# Designing a minibinder for a halobacterial IclR family regulator

The target is an IclR family transcriptional regulator from Halobacteria, possibly a single domain of it.

Target sequence: MDEYSKRIHAVERTLEIVEIISEIEPAGVSEIANEVPVSKSTVYTHLNTLTENGYVNKDGDAYQLGCKFLTLGSSVQERFDLYQMAKQHVDELANKTGEPTNLVVEMDGKGICLYATNPRNSADVFMSSGERNYMHATGTGKAILAHLPDSAVESVLDKHGMPELTEHTITSREALFDELEQIKNRGLAFDRQETIHGLYCISAPVIVDDDVIGAISVSGPVNRFTNEERRAELSEAVEEIANVVELRFVFS

Starting minibinder: MKDKWELIDKEGNGYIVKNKEKKQVLAVKREEENGEEKFTVYLKKKKGPFKSFKANEEIEFTIEDEEDLKFFEEYKEILKEAVEFVKEQ

Here is the predicted structure of the unmutated complex.
């Protein structure tokens, strides 16, 4: 029997409504109902539950996410020693390079953006805190995978597959393991439009006592990363910040 | 000497410093034992675990393999320089 049948469909509808609100807020009931396959009255019932529990705020006829999500999100970030050790240096890297910078950890075979800083250029925003990404395609994901045992990498691929996100995505296991070996030898991972067309990413793993605990990256439009001197400069900056973060763990 | 070194971060008795010429980041822990200052220098090769060196008046180094020996011979002077830089901070 398929485990999918054990889900609570009403909860799935509630979660879908939360996601819609996050995309279109502030939003009225009719606007939300246009985006989900349930009646307007059903949407209203879910919104009442969300509002009563503090997950959604109603202002007039419009709904938006409540601050309870801020509390929950902060708690998740604060569980990670890596977040506490790296946040300052991720901010410094973003300020120094002018490029969006991300801190990523692995959870359940996905790369989770634990923290993202974007130097005030909304056109270059590619990842927000909490986003989940395929590890075979992202620079941070590949940086982490390169330092995991082969059996752990195989498990990630068994669970999530290797979908073709762009024409540049690595979609065979043999090709991925070859790339991971190169990453391990060179110390950096590159995402050359493999996740999103037009995106280039340079990532370094954070390794403490031979355990990879996450990765730090800079990313941006591919045309800003084609210059070899600039790319070398960014690569050195990312490697250095990862090393600084690694060394901070010596004092803890 | 000062032109070659940069203080990256300081937390309590711990210093993170960079040698610009070698492009090498090091952690230096500054402690007091028996009225004397003691320094421990930590760094990580491009690949491999952290290495640590006690740097009182001489650098104490544990050589586990041939790569450790090569690393020490190449870097022993910058390890001493890192300690001197931290003393001036």
């Amino acid at each position: 029997m398929d485990e999918y049948s054990k889900r609570i469909h009403a909860v799935e509808r509630t979660l879908e409504i939360v996601e819609i609100i996050s995309e279109i807020e502030p939003a009225g009931v009719s606007e939300i109902a246009n985006e989900v396959p349930v009646s307007k009255s059903t949407v209203y019932t879910h919104l009442n539950t969300l509002t009563e529990n503090g997950y959604v705020n109603k202002d007039g006829d419009a709904y938006q996410l409540g601050c309870k999500f801020l509390t929950l999100g902060s708690s998740v970030q604060e569980r990670f020693d890596l977040y506490q050790m790296a946040k300052q240096h991720v901010d410094e890297l973003a300020n120094k390079t002018g490029e969006p910078t991300n801190l990523v950890v692995e959870m359940d075979g996905k790369g989770i953006c634990l923290y993202a800083t974007n130097p005030r250029n909304s056109a270059d925003v590619f990842m927000s805190s909490g986003e989940r990404n395929y590890m075979h395609a992202t620079g941070t994901g590949k940086a982490i995978l390169a330092h995991l045992p082969d059996s752990a990498v195989e498990s990630v691929l068994d669970k999530h597959g290797m979908p073709e996100l762009t024409e540049h995505t690595i979609t065979s296991r043999e090709a991925l393991f070859d790339e991971l070996e190169q990453i391990k030898n060179r110390g950096l991972a590159f995402d050359r439009q493999e996740t999103i067309h037009g995106l280039y990413c340079i990532s370094a793993p954070v390794i403490v006592d031979d355990d990879v605990i996450g990765a730090i990256s800079v990313s941006g439009p591919v045309n800003r990363f084609t210059n070899e001197e600039r790319r070398a400069e960014l690569s050195e900056a990312v490697e250095e910040i990862a090393n600084v973060v690694e060394l901070r763990f010596v004092f803890s | 000497m000062k032109d070659k070194w940069e203080l990256i971060d300081k937390e309590g008795n711990g210093y993170i410093v960079k040698n610009k010429e070698k492009k090498q980041v090091l952690a230096v822990k500054r402690e007091e034992e028996n009225g004397e200052e003691k320094f421990t220098v930590y760094l990580k090769k491009k690949k491999g675990p952290f290495k640590s060196f006690k740097a009182n008046e001489e650098i104490e180094f544990t050589i586990e393999d041939e790569e450790d020996l090569k690393f020490f011979e190449e870097y022993k002077e910058i390890l001493k320089e890192a300690v001197e830089f931290v003393k001036e901070q």

All structures and effects on binding described here are computer predictions, not measurements.

1. The starting binder serves as the reference. What happens with V25T in its third strand, together with K29W? The pair is predicted to be harmful. Val25 lies against the target's Val244 and Leu247, whereas Thr25 keeps only Leu247, and the binder's Ile16 also loses Val244. Trp29 covers more of the target's Phe251 than lysine did, but this apparently cannot offset a polar hydroxyl on a greasy surface. The reference stays.

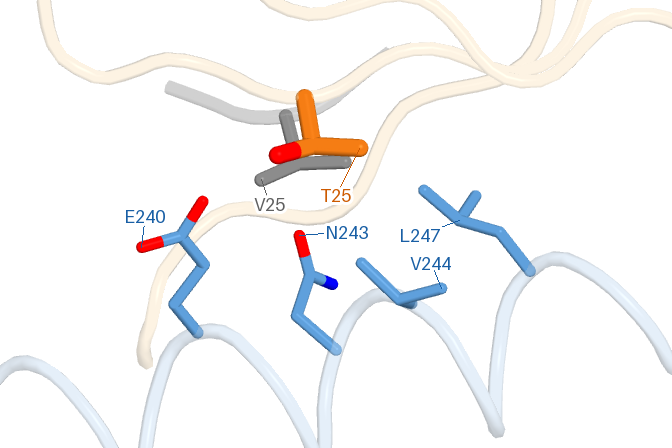
V25T near target Glu240, Asn243, Val244 and Leu247, with the old side chain gray, the new one orange and target residues blue. Here and below, any dashes link polar atoms that lie close in one sampled model; some don't hold up in repeat predictions, and the text doesn't count them.

2. How does the binder fare with Y15D and I16G in the second strand and K44E in a loop? This mutant is predicted to be very harmful, and the model cannot place it reliably. In the reference, Tyr15 only grazes the target's Phe251, but Ile16 spans Val244, Leu247, Arg248 and Phe251, and Lys44 forms a salt bridge with Glu246. Glycine removes the hydrophobic side chain and glutamate reverses the charge, so either could explain the failure.

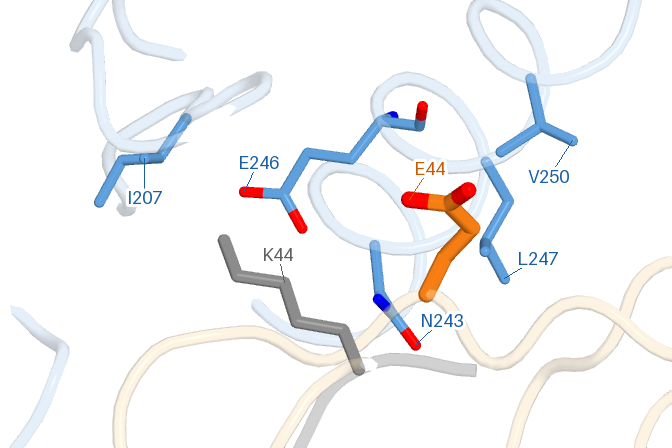
K44E laid onto the reference pose, beside target Ile207, Asn243, Glu246, Leu247 and Val250.

3. What about D9E in the first strand, Y42I in the fourth and P49R in a loop? Together they are predicted to be helpful. The longer Glu9 keeps the salt bridge to the target's Arg248, rests against that residue and hydrogen-bonds to His89. Ile42 sits on Val250 as tyrosine did. Arg49 forms a salt bridge with Asp210, which proline hardly reached. The new polar contacts are a plausible source of the gain, and this mutant becomes the reference.

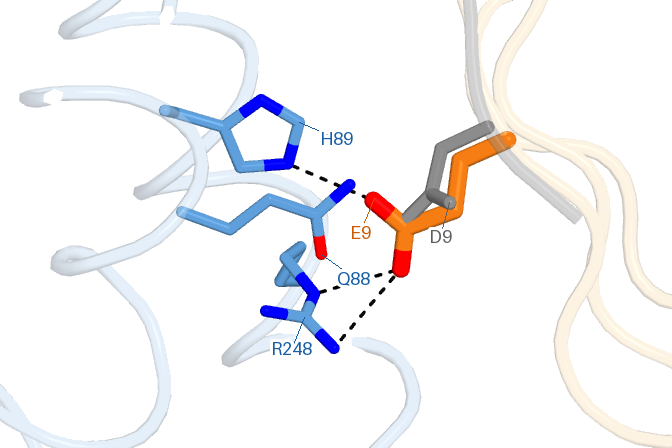
D9E beside target Gln88, His89 and Arg248.

4. What follows from combining E9K, I16Q and I42V? The prediction is very harmful, with no dependable pose. Judging from the reference, Lys9 would bring a positive charge to the target's Arg248, Gln16 would put a polar amide on Val244 and Leu247, and Val42 would offer Val250 less surface. Their shares cannot be separated, and none is kept.

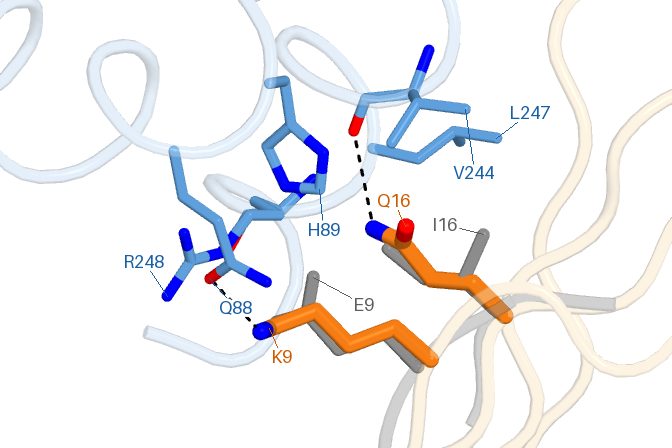
I16Q and E9K near target Gln88, His89, Val244, Leu247 and Arg248.

5. Suppose V25P is paired with the reversion I42Y: what is the effect? It is predicted to be harmful. Pro25 touches the target's Asn243 and Val244 but gives up Leu247, while Tyr42 still meets Val250. In the binder's loop, Lys46 loses its salt bridge to Glu239 and Lys47 lets go of Asn185. Proline lacks the backbone NH used in strand pairing, so it may distort the sheet. The reference stands.

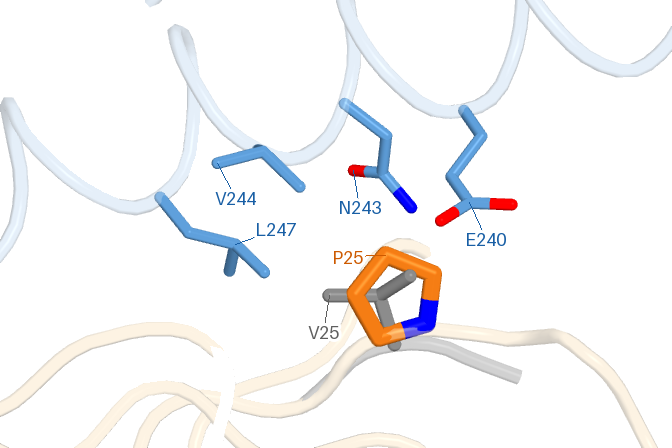
V25P among target Glu240, Asn243, Val244 and Leu247.

6. What do G14V in the second strand and F50H in the loop do? These edits are predicted to be helpful. Val14 reaches the target's Phe251, where glycine made no lasting contact. His50 stays against Glu246 and trades phenylalanine's contacts with Leu247 and Val250 for a hydrogen bond to Asn243. The binder's Ile42 now meets Leu247 and its Thr40 meets Phe251, which suggests that the hydrophobic patch remains well covered. Both edits enter the reference.

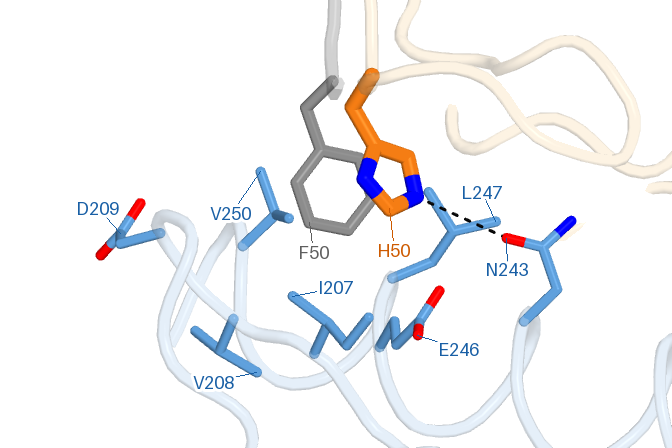
F50H with target Ile207, Asn243, Glu246, Leu247 and Val250 around it.

7. How does E9D behave alongside L26M in the third strand? The mutant is predicted to be harmful and is set aside. Asp9 still pairs with the target's Arg248 but no longer lies along it, and its hydrogen bond goes to Gln88 instead of His89. Met26, like leucine, only brushes Leu247. The binder also loses the Lys46 bridge to Glu239 and the His50 bond to Asn243. Glutamate's extra reach may matter, though Met26 could also contribute.

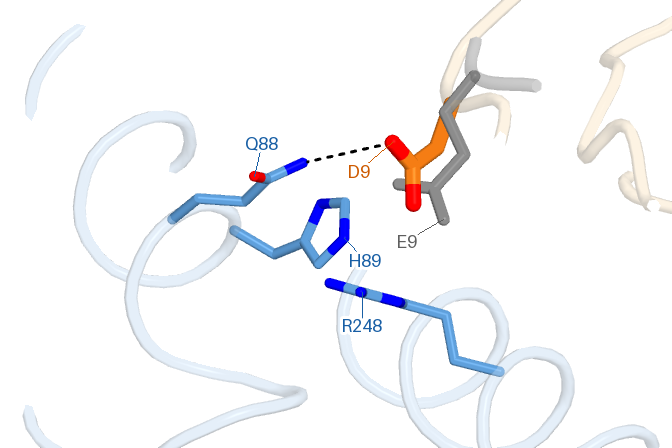
E9D next to target Gln88, His89 and Arg248.

8. What results from I8Q in the first strand plus V25T? The combination is predicted to be very harmful. Ile8 rests on the target's Val244, which Gln8 scarcely reaches. Val25 touches Glu240 in this reference, and Thr25 hydrogen-bonds to it and contacts Leu247, while the binder's Ile16 loses Arg248. The new bond probably cannot repay making two nonpolar side chains polar. Neither edit is kept.

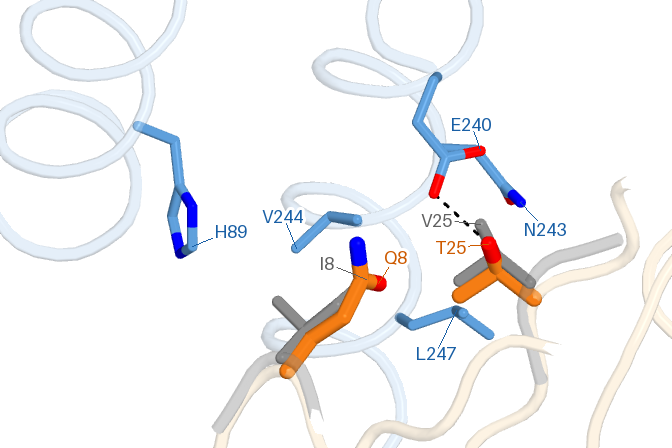
V25T and I8Q near target His89, Glu240, Asn243, Val244 and Leu247.

9. What is the effect of A27G in the third strand with K47N in the loop? This mutant is predicted to be helpful and becomes the reference. Asn47 keeps lysine's hydrogen bond to the backbone of the target's Asn185 and still touches Arg186. Gly27 largely gives up alanine's contacts with Leu247 and Phe251, and the binder's Ile16 and Thr40 draw back from Arg248 and Phe251, respectively. The contacts do not explain the gain, although removing a positive charge near Arg186 might help.

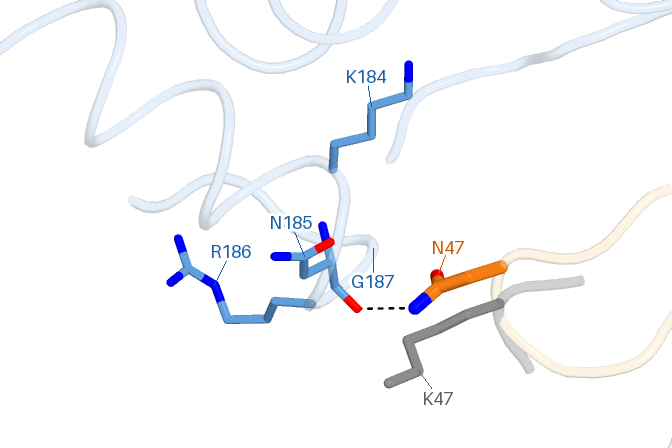
K47N beside target Lys184, Asn185, Arg186 and Gly187.

10. How do I16E, K23N in the third strand and K46D in the loop fare? They are predicted to be very harmful. Glu16 occupies isoleucine's place on the target's Val244 and Leu247, where burying a charge is likely to be costly. Asn23 has a hydrogen bond to Glu236 in place of a salt bridge. Asp46 abandons Glu239, as expected for like charges, and the binder's Asn47 loses its bond to Asn185. The reference is unchanged.

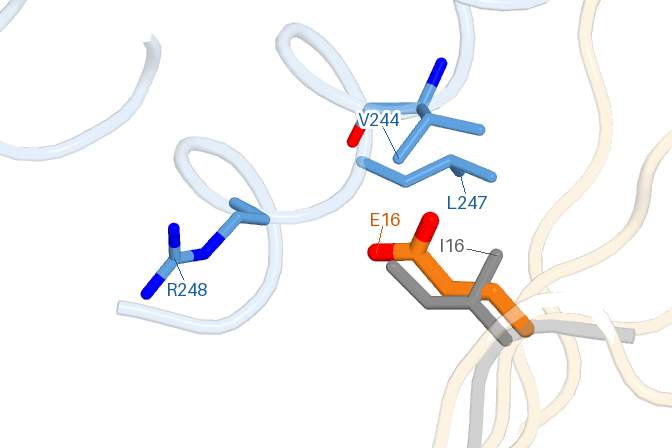
I16E near target Val244, Leu247 and Arg248.

11. What comes of E9A and E11P in the first strand, with L26Q? A harmful effect is predicted, so all three are dropped. Both glutamates form salt bridges with the target's Arg248 in the reference. Ala9 merely skims His89, and Pro11 touches Arg248 without balancing its charge. Gln26 remains peripheral, while the binder's Lys46 bridge and Asn47 hydrogen bond disappear. Some added packing elsewhere apparently fails to cover these polar losses.

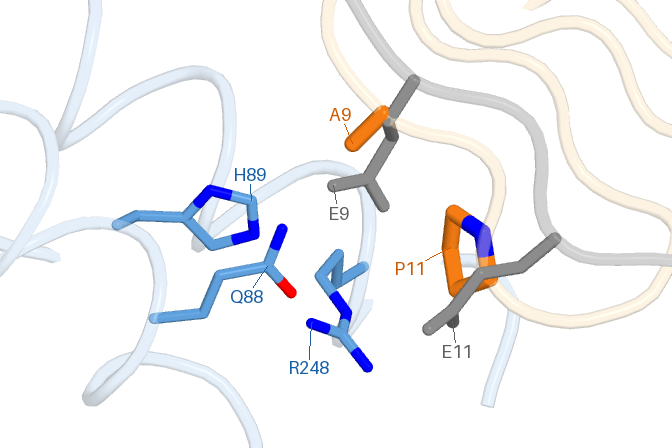
E9A and E11P beside target Gln88, His89 and Arg248.

12. What if E11I is combined with L26I? The pair is predicted to be harmless, with no clear gain, so the reference stays. Ile11 replaces the salt bridge to the target's Arg248 with nonpolar contact, and Ile26, like leucine, hardly meets Leu247. This bridge seems dispensable, perhaps because the binder's Glu9 still pairs with the arginine.

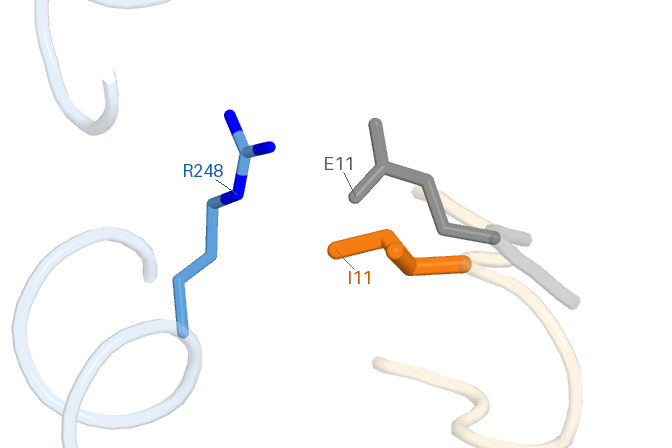
E11I next to target Arg248.

13. What do T40A in the fourth strand and R49K in the loop bring? The mutant is predicted to be harmful and is not adopted. Position 40 has only slight contact with the target's Phe251 either way. Lys49 still touches Asp210 but loses the salt bridge, and the binder's nearby Lys46 and Asn47 lose their links to Glu239 and Asn185. Arginine's longer, broader charged group may help anchor this loop, though the two edits are not tested apart.

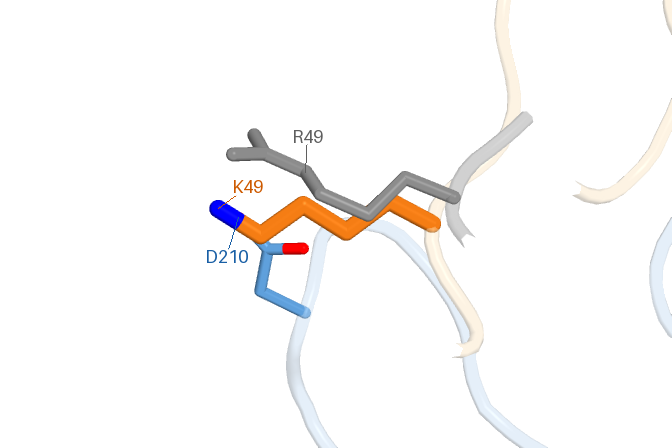
R49K next to target Asp210.

14. How does the binder respond to E9F, K23E and I42M? The set is predicted to be harmless, about level with the reference, which is retained. Phe9 exchanges polar bonds for packing on the target's Gln88, His89 and Arg248. Glu23 loses the Glu236 bridge and sits near the like-charged Glu240. Met42 keeps Val250 and Phe251 but not Leu247. The binder's Ile16, Thr40 and Lys44 gain contacts, so gains and losses may cancel.

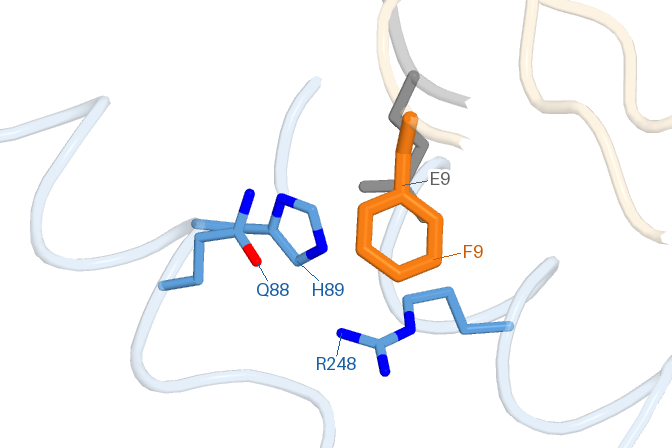
E9F beside target Gln88, His89 and Arg248.

The best design is mutant 9, which carries D9E, G14V, A27G, Y42I, K47N, P49R and F50H. It is predicted to bind far better than the start, and its interface is modelled with confidence.

Final sequence: MKDKWELIEKEGNVYIVKNKEKKQVLGVKREEENGEEKFTVILKKKNGRHKSFKANEEIEFTIEDEEDLKFFEEYKEILKEAVEFVKEQ

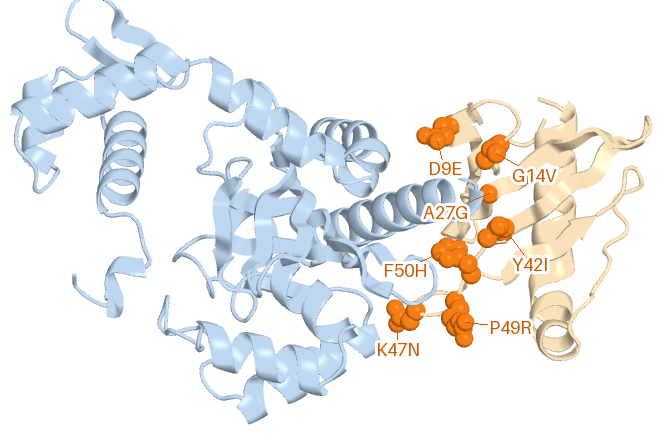
The final complex, with the target pale blue, the binder pale orange and side chains that differ from the start as orange spheres.

The predictions favor a binder whose strands lay nonpolar side chains over the target's helical patch of Val244, Leu247, Val250 and Phe251. Binder Ile8, Val14, Ile16 and Ile42 do this job. Every mutant that puts glycine or a polar residue at position 16, a polar residue at 8, or threonine or proline at 25 fares worse, though always in company with other edits.

Around that patch, the predictions favor complementary charge and hydrogen bonding. Binder Glu9 suits the target's His89 and Arg248, although phenylalanine is tolerated in one combination, and the salt bridges from positions 11 and 23 appear negotiable. Binder Lys18, Lys44, Lys46 and Arg49 meet the target's Glu240, Glu246, Glu239 and Asp210, respectively, while Asn47 bonds to the Asn185 backbone and His50 rests on Glu246. The changes to avoid are polar groups on the hydrophobic patch, a positive charge facing Arg248, acids at binder positions 44 and 46, and edits that loosen that loop's hold on Glu239 and Asn185.